# Minibinder variants against a tetratricopeptide repeat protein

The target is a tetratricopeptide repeat protein from Pseudomonadota, and the sequence here may be one domain of it.

Target sequence: MSMIDNFERMLAAGQDSPLLRYSLGLEYGKAGEHARAVEHLRNAVEQDPGYSAAWKQLGGALAETGDAEGAIAAYEKGIEAAENKGDKQAAKEMRVFLKRLQR

The binder is a helical miniprotein of 66 residues that starts as: SEEDTFRDTTLLLDDIADQLDKATTRAEAELLLQILQIMHAEVTDPSQRRWIRSLMRRARRLIRAL

A model of the two together, with the target as the first chain:
Amino acid sequence: MSMIDNFERMLAAGQDSPLLRYSLGLEYGKAGEHARAVEHLRNAVEQDPGYSAAWKQLGGALAETGDAEGAIAAYEKGIEAAENKGDKQAAKEMRVFLKRLQR
Amino acid sequence: SEEDTFRDTTLLLDDIADQLDKATTRAEAELLLQILQIMHAEVTDPSQRRWIRSLMRRARRLIRAL
Repeated sequence: MSMIDNFERMLAAGQDSPLLRYSLGLEYGKAGEHARAVEHLRNAVEQDPGYSAAWKQLGGALAETGDAEGAIAAYEKGIEAAENKGDKQAAKEMRVFLKRLQR
Repeated sequence: SEEDTFRDTTLLLDDIADQLDKATTRAEAELLLQILQIMHAEVTDPSQRRWIRSLMRRARRLIRAL
């Protein structure tokens, strides 16, 4: 049974958290299922808007689906979240991704 | 790639460790333990496996305390 299958079973059993949603987003992204990754990563940041790693992954997944505007918005939120906790490296990394999307 | 997978796993384990430090309910600690158990079944890198087991021990101690 795959990681995706096991994590989905946790959701079906009512065990939900920003971390579980983020984990599913990572696994679906690795599998190339970017729309499914977007679904879970949106849920993760809805539960925890300060989750900068989830915003970063959401931005990447949205870009993969061709939603550049959504990706820009997600990176902007992720930069804000990272700066609020003093994570300058994460904010810097996301600024690079944001710049690439904006040309 | 194998490098991307290793990095993603490291970042996730860091997040889990942070959440174990902050967990205040048994339900939170139990959820983290379940995620760790699933990861341990699939992760192959020996150092990451050792880290997962260490986090599982922390989660179990926390569950007993909460």

The site is mostly helical. The target's helices present hydrophobic M3, F7, M10, L19, Y22 and L26 alongside polar N6, S23, E27 and K30, and its loops supply Q15 and Y51. The binder faces it with helices 1 and 2.

All structures are computed, and each binding outcome is a prediction from the modeled interface, not a measurement. Each round makes one change to the reference, meaning the best design so far.

## Helix centers and neighboring positions

Round 1 is a quick pass on L to S at position 12, which is predicted to hurt binding badly. In helix 1, binder L12 rests against target L19 and Y22, while serine keeps no stable contact. The pose shifts, and binder D15 loses its hydrogen bond to target Y51. Serine is probably too small and polar to hold this part of the helix in place.

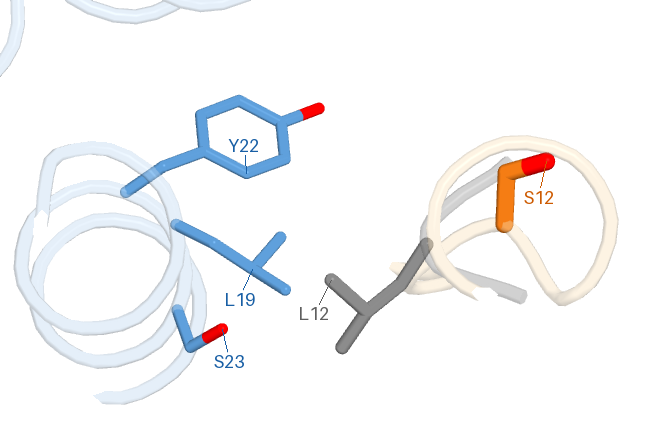
L to S at position 12 with target L19, Y22 and S23, showing the old side chain in gray, the new one in orange and target residues in blue. Only one of the repeated predictions is pictured each time, with dashes for its possible hydrogen bonds; only those that persist from model to model count as bonds in the text.

With I to A at position 38 in place, the round 2 binder is predicted to fall far below the reference. Binder I38, in helix 2, lies against target M3, N6 and F7. Alanine no longer reaches M3, and binder I16 parts from target L19, suggesting that this patch needs more hydrophobic bulk than a methyl group offers.

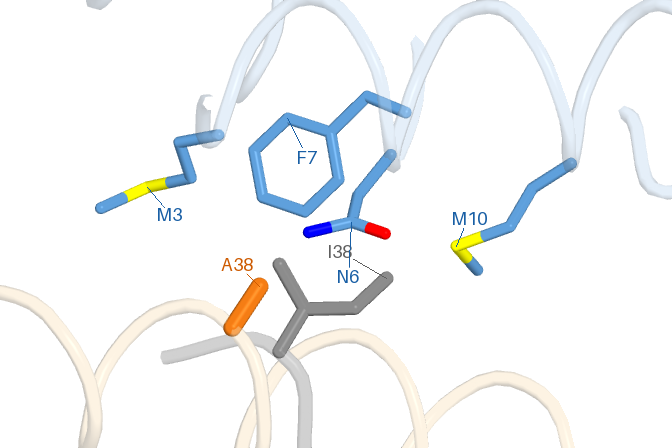
I to A at position 38, with target M3, N6, F7 and M10.

Round 3, I to R at position 38: predicted binding deteriorates sharply. Where isoleucine sits on target M3, N6 and F7, the arginine variant has no reliable placement, so its contacts cannot be read. A long, charged side chain plausibly suits this largely nonpolar patch poorly.

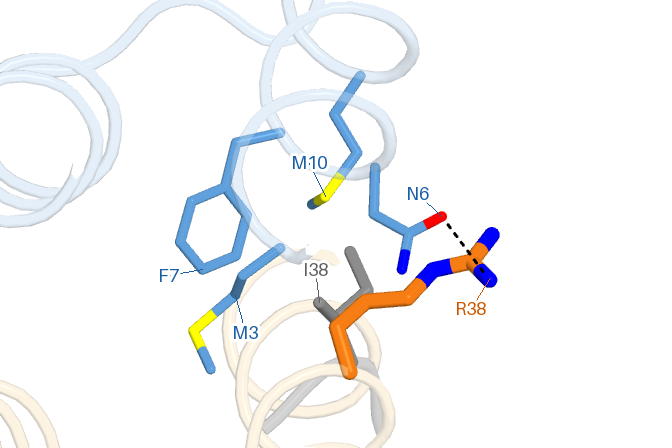
I to R at position 38, with target M3, N6, F7 and M10.

In round 4, L to Y at position 12 greatly weakens modeled binding. Tyrosine keeps leucine's contacts with target L19 and Y22, reaches target L26, and both touches and hydrogen-bonds to target S23. These added contacts do not explain the loss, though the rigid ring may be awkward to accommodate.

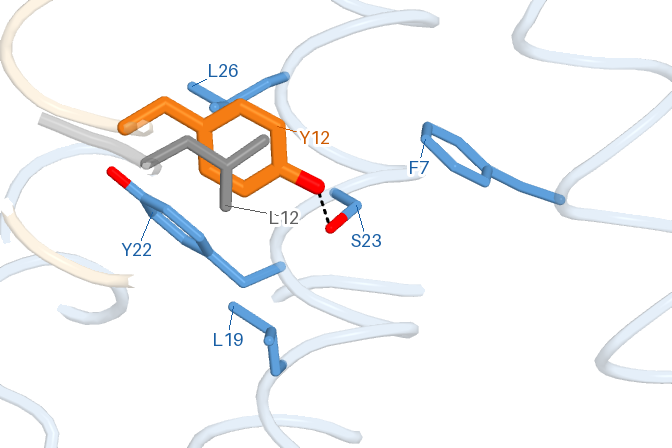
L to Y at position 12, among target F7, L19, Y22, S23 and L26.

Round 5 tries Q to F at position 34, which seems to hurt predicted binding severely. Binder Q34, in helix 2, leans on target M10 and hydrogen-bonds to target Q15. With phenylalanine, the binding arrangement is uncertain. The ring may be too bulky here, but there are no dependable contacts to confirm that.

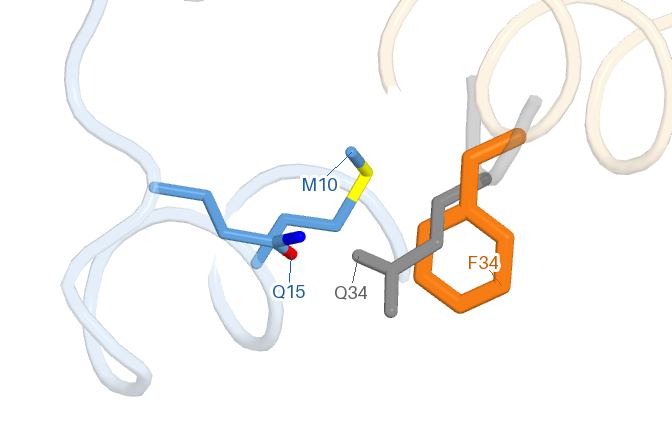
Q to F at position 34, beside target M10 and Q15.

## Helix 1 along target Y22 and L26

With D to S at position 8 in place, the round 6 binder is expected to roughly match the reference. Aspartate lies against target L26, whereas serine only grazes target L26, E27 and K30. Elsewhere, binder L12 trades target L19 for S23, binder D15 gains target Y22, and binder L31 loses target Q15. Removing the charge alone appears to bring little.

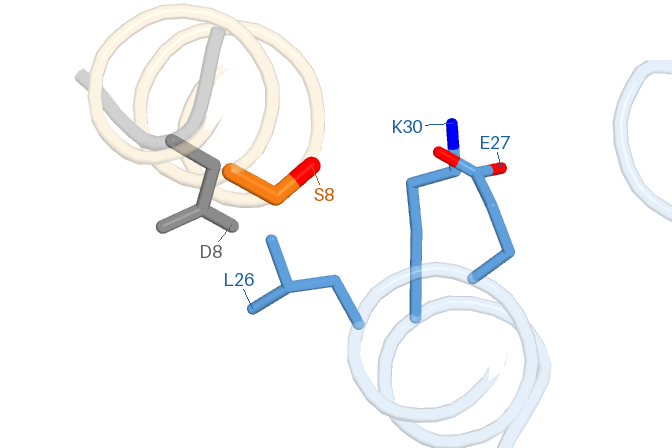
D to S at position 8, with target L26, E27 and K30.

Round 7, L to Q at position 12: computed binding deteriorates versus the reference. Glutamine keeps target Y22, exchanges target L19 for L26, and forms a hydrogen bond to target S23. That bond may not repay the cost of taking a polar amide out of water.

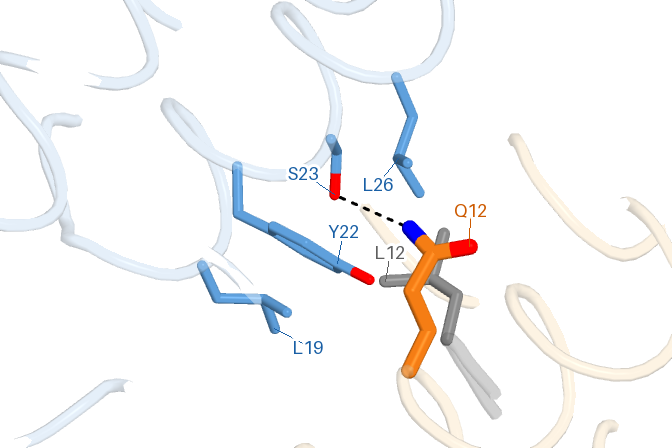
L to Q at position 12, with target L19, Y22, S23 and L26.

In round 8, D to M at position 15 substantially weakens predicted binding. The helix 1 aspartate's hydrogen bond to target Y51 gives way to methionine packing against target Y22, Y51 and A53. Binder L12 gains target S23, while binder Q19 loses target L19. The contacts give no clear cause, although the longer side chain might disturb how the helix sits.

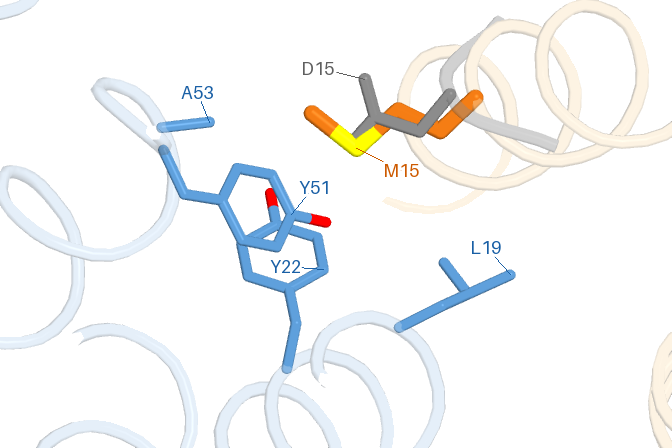
D to M at position 15, with target L19, Y22, Y51 and A53.

Round 9 is a quick pass on D to A at position 15, which is predicted to help binding. Alanine also gives up the hydrogen bond to target Y51, and it settles against target Y22. Binder L11 gains target L26 and binder L12 gains target S23, while binder L12, I16 and Q19 all leave target L19. Given methionine's result, the benefit probably depends on being small as well as nonpolar. This variant replaces the starting design as the reference.

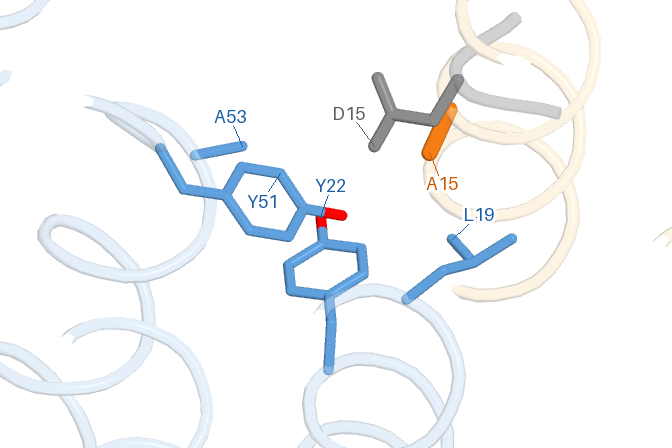
D to A at position 15, with target L19, Y22, Y51 and A53.

## The flanks at target Q15 and K30

With Q to T at position 34 in place, the round 10 binder is predicted to be about level with the reference. Threonine stays against target M10 but lacks glutamine's hydrogen bond to target Q15, so that bond looks dispensable. The reference keeps glutamine.

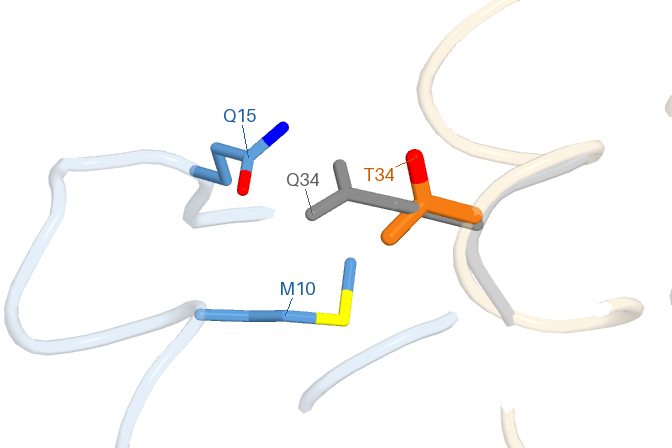
Q to T at position 34, beside target M10 and Q15.

Round 11, D to V at position 8: predicted binding improves greatly. In the current reference, aspartate only brushes target L26 and K30. Valine packs against both, and binder L12 gains target F7 and L26. Since serine made little difference earlier, the gain likely comes from nonpolar surface meeting the target's leucine and the hydrocarbon stem of its lysine. The new reference carries V8 together with A15.

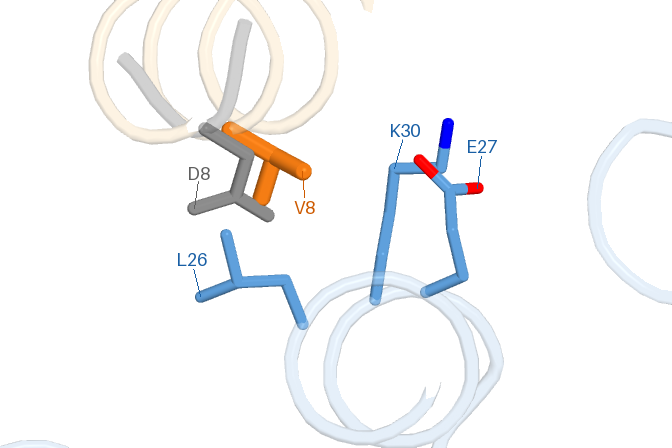
D to V at position 8, with target L26, E27 and K30.

In round 12, D to R at position 4 leaves modeled binding much as it is. This helix 1 position goes from skimming target K30 to resting against it, and binder M39 gains packing with target M3. Repulsion between arginine and lysine may offset the added contact. The change is not kept.

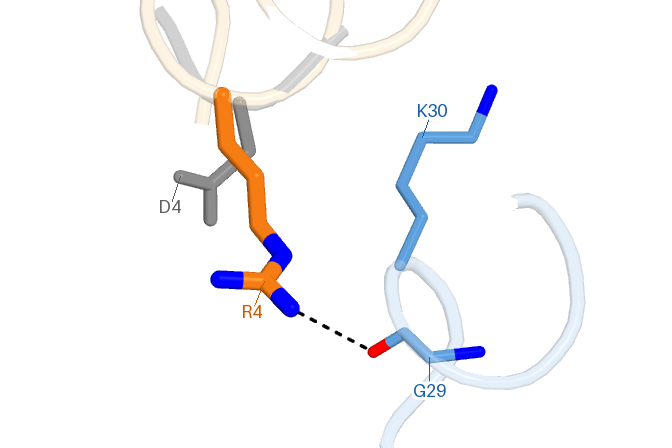
D to R at position 4, near target G29 and K30.

Round 13 tries Q to N at position 34, which seems neutral for predicted binding. The shorter amide retains target M10 and drops the hydrogen bond to target Q15. Like threonine, it suggests that this bond contributes little, and glutamine again stays.

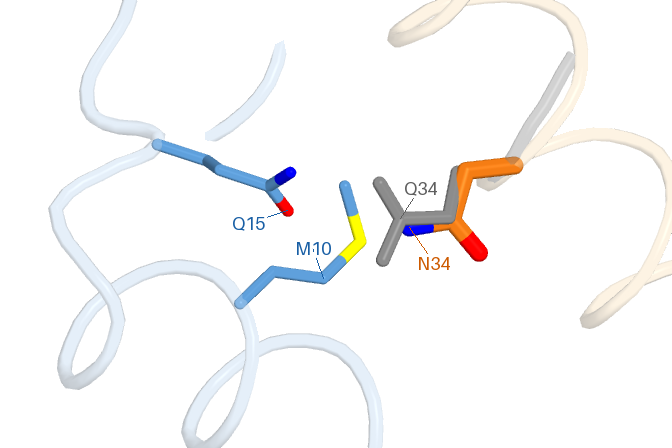
Q to N at position 34, beside target M10 and Q15.

## Around target F7 and the start of helix 1

With I to D at position 38 in place, the round 14 binder is predicted to underperform the reference by a wide margin. Isoleucine now covers target M3, N6, F7 and M10, while the aspartate variant cannot be placed with confidence. Burying a short, charged side chain there is probably costly.

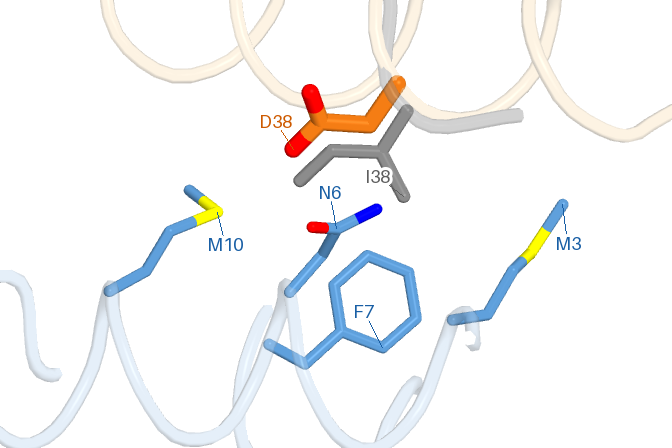
I to D at position 38, with target M3, N6, F7 and M10.

Round 15, T to S at position 5: computed binding holds steady. Both side chains make only glancing contact with target K30 from helix 1, so threonine's extra methyl group apparently does little. The reference is unchanged.

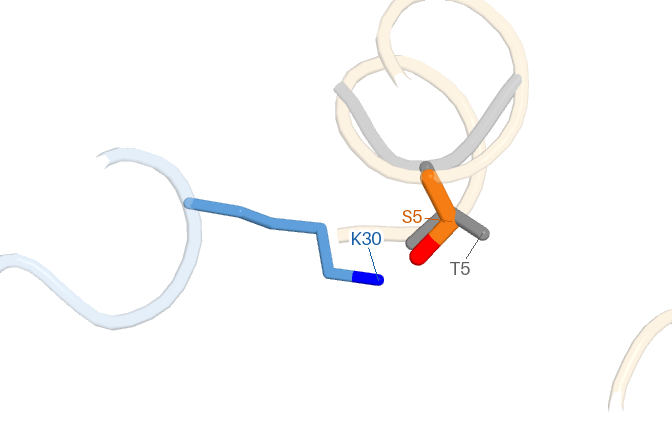
T to S at position 5, near target K30.

In round 16, L to M at position 12 leaves predicted binding about the same. Leucine now meets target F7, S23 and L26, and methionine keeps F7 and S23. A flexible, nonpolar side chain of similar size seems an adequate substitute, but the reference retains leucine.

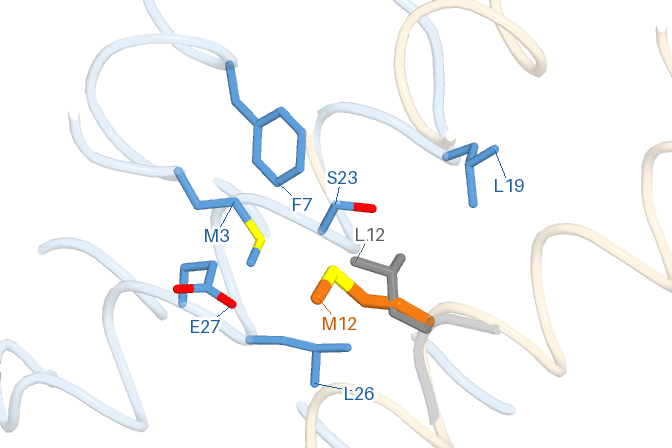
L to M at position 12, among target M3, F7, L19, S23, L26 and E27.

Round 17 is a quick pass on M to V at position 39, which is predicted to be binding-neutral. The helix 2 methionine scarcely reaches target M3, and valine only skims target M3 and F7. Binder L12 loses target L26 and binder L32 loses target L19, at no evident cost. Position 39 looks peripheral, and methionine stays.

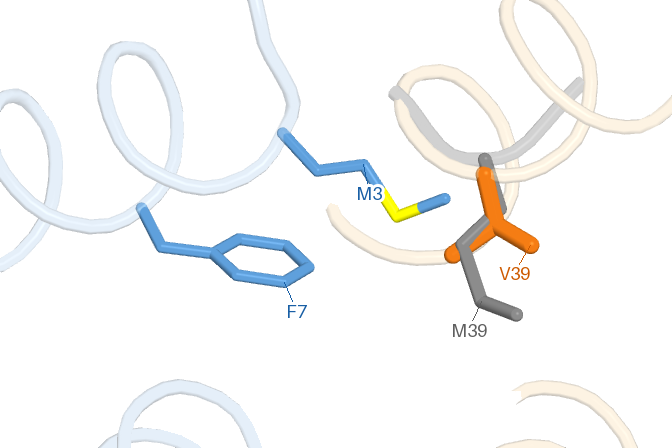
M to V at position 39, near target M3 and F7.

With T to W at position 5 in place, the round 18 binder is expected to underperform the reference. Tryptophan lies against target K30, which threonine hardly reaches. That contact does not account for the decline, though a large ring may fit poorly at this edge.

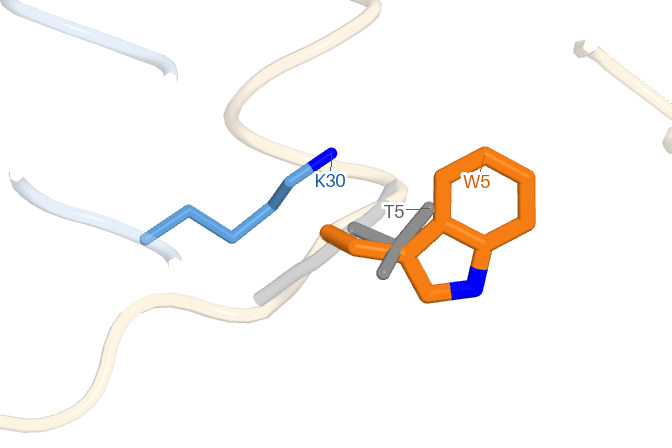
T to W at position 5, near target K30.

## The whole interface

The best design in the series is the round 11 variant, combining D to V at position 8 with D to A at position 15. Its predicted binding is far better than the starting design's, and its interface is modeled with confidence.

Final sequence: SEEDTFRVTTLLLDAIADQLDKATTRAEAELLLQILQIMHAEVTDPSQRRWIRSLMRRARRLIRAL

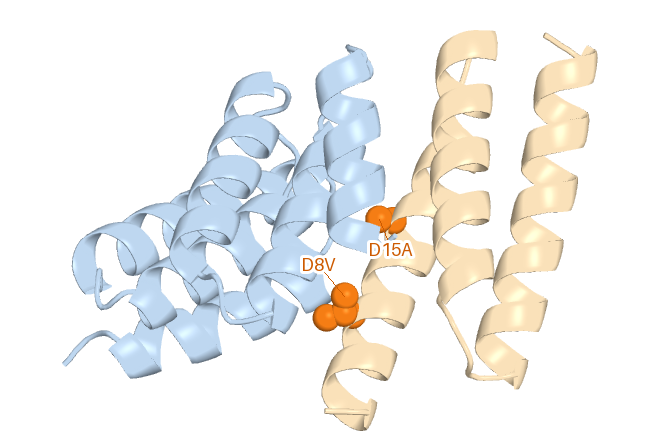
The final complex, with the target in pale blue, the binder in pale orange and side chains that differ from the start as orange spheres.

The predictions favor a largely hydrophobic binder face with closely fitted side chains. On helix 1, binder V8, L11 and L12 gather around target L26, with L12 also reaching target F7 and S23, and binder A15 meets target Y22. On helix 2, binder I35 and I38 cover target F7 and M10, flanked by binder L31, L32, Q34 and E42. Positions 11, 31, 32, 35 and 42 are never varied, so their preferences remain unknown.

For predicted binding, the favored choices are a compact hydrophobic residue such as valine at position 8, leucine or methionine at 12, small alanine at 15 and isoleucine at 38. Position 34 accepts glutamine, threonine or asparagine, and the changes tried at 4, 5 and 39 offer no gain. The predictions argue against small, polar or aromatic replacements at 12, alanine or charge at 38, methionine at 15, and large rings at 5 or 34. On this surface, an added contact or hydrogen bond is a poorer guide than a side chain's size and polarity.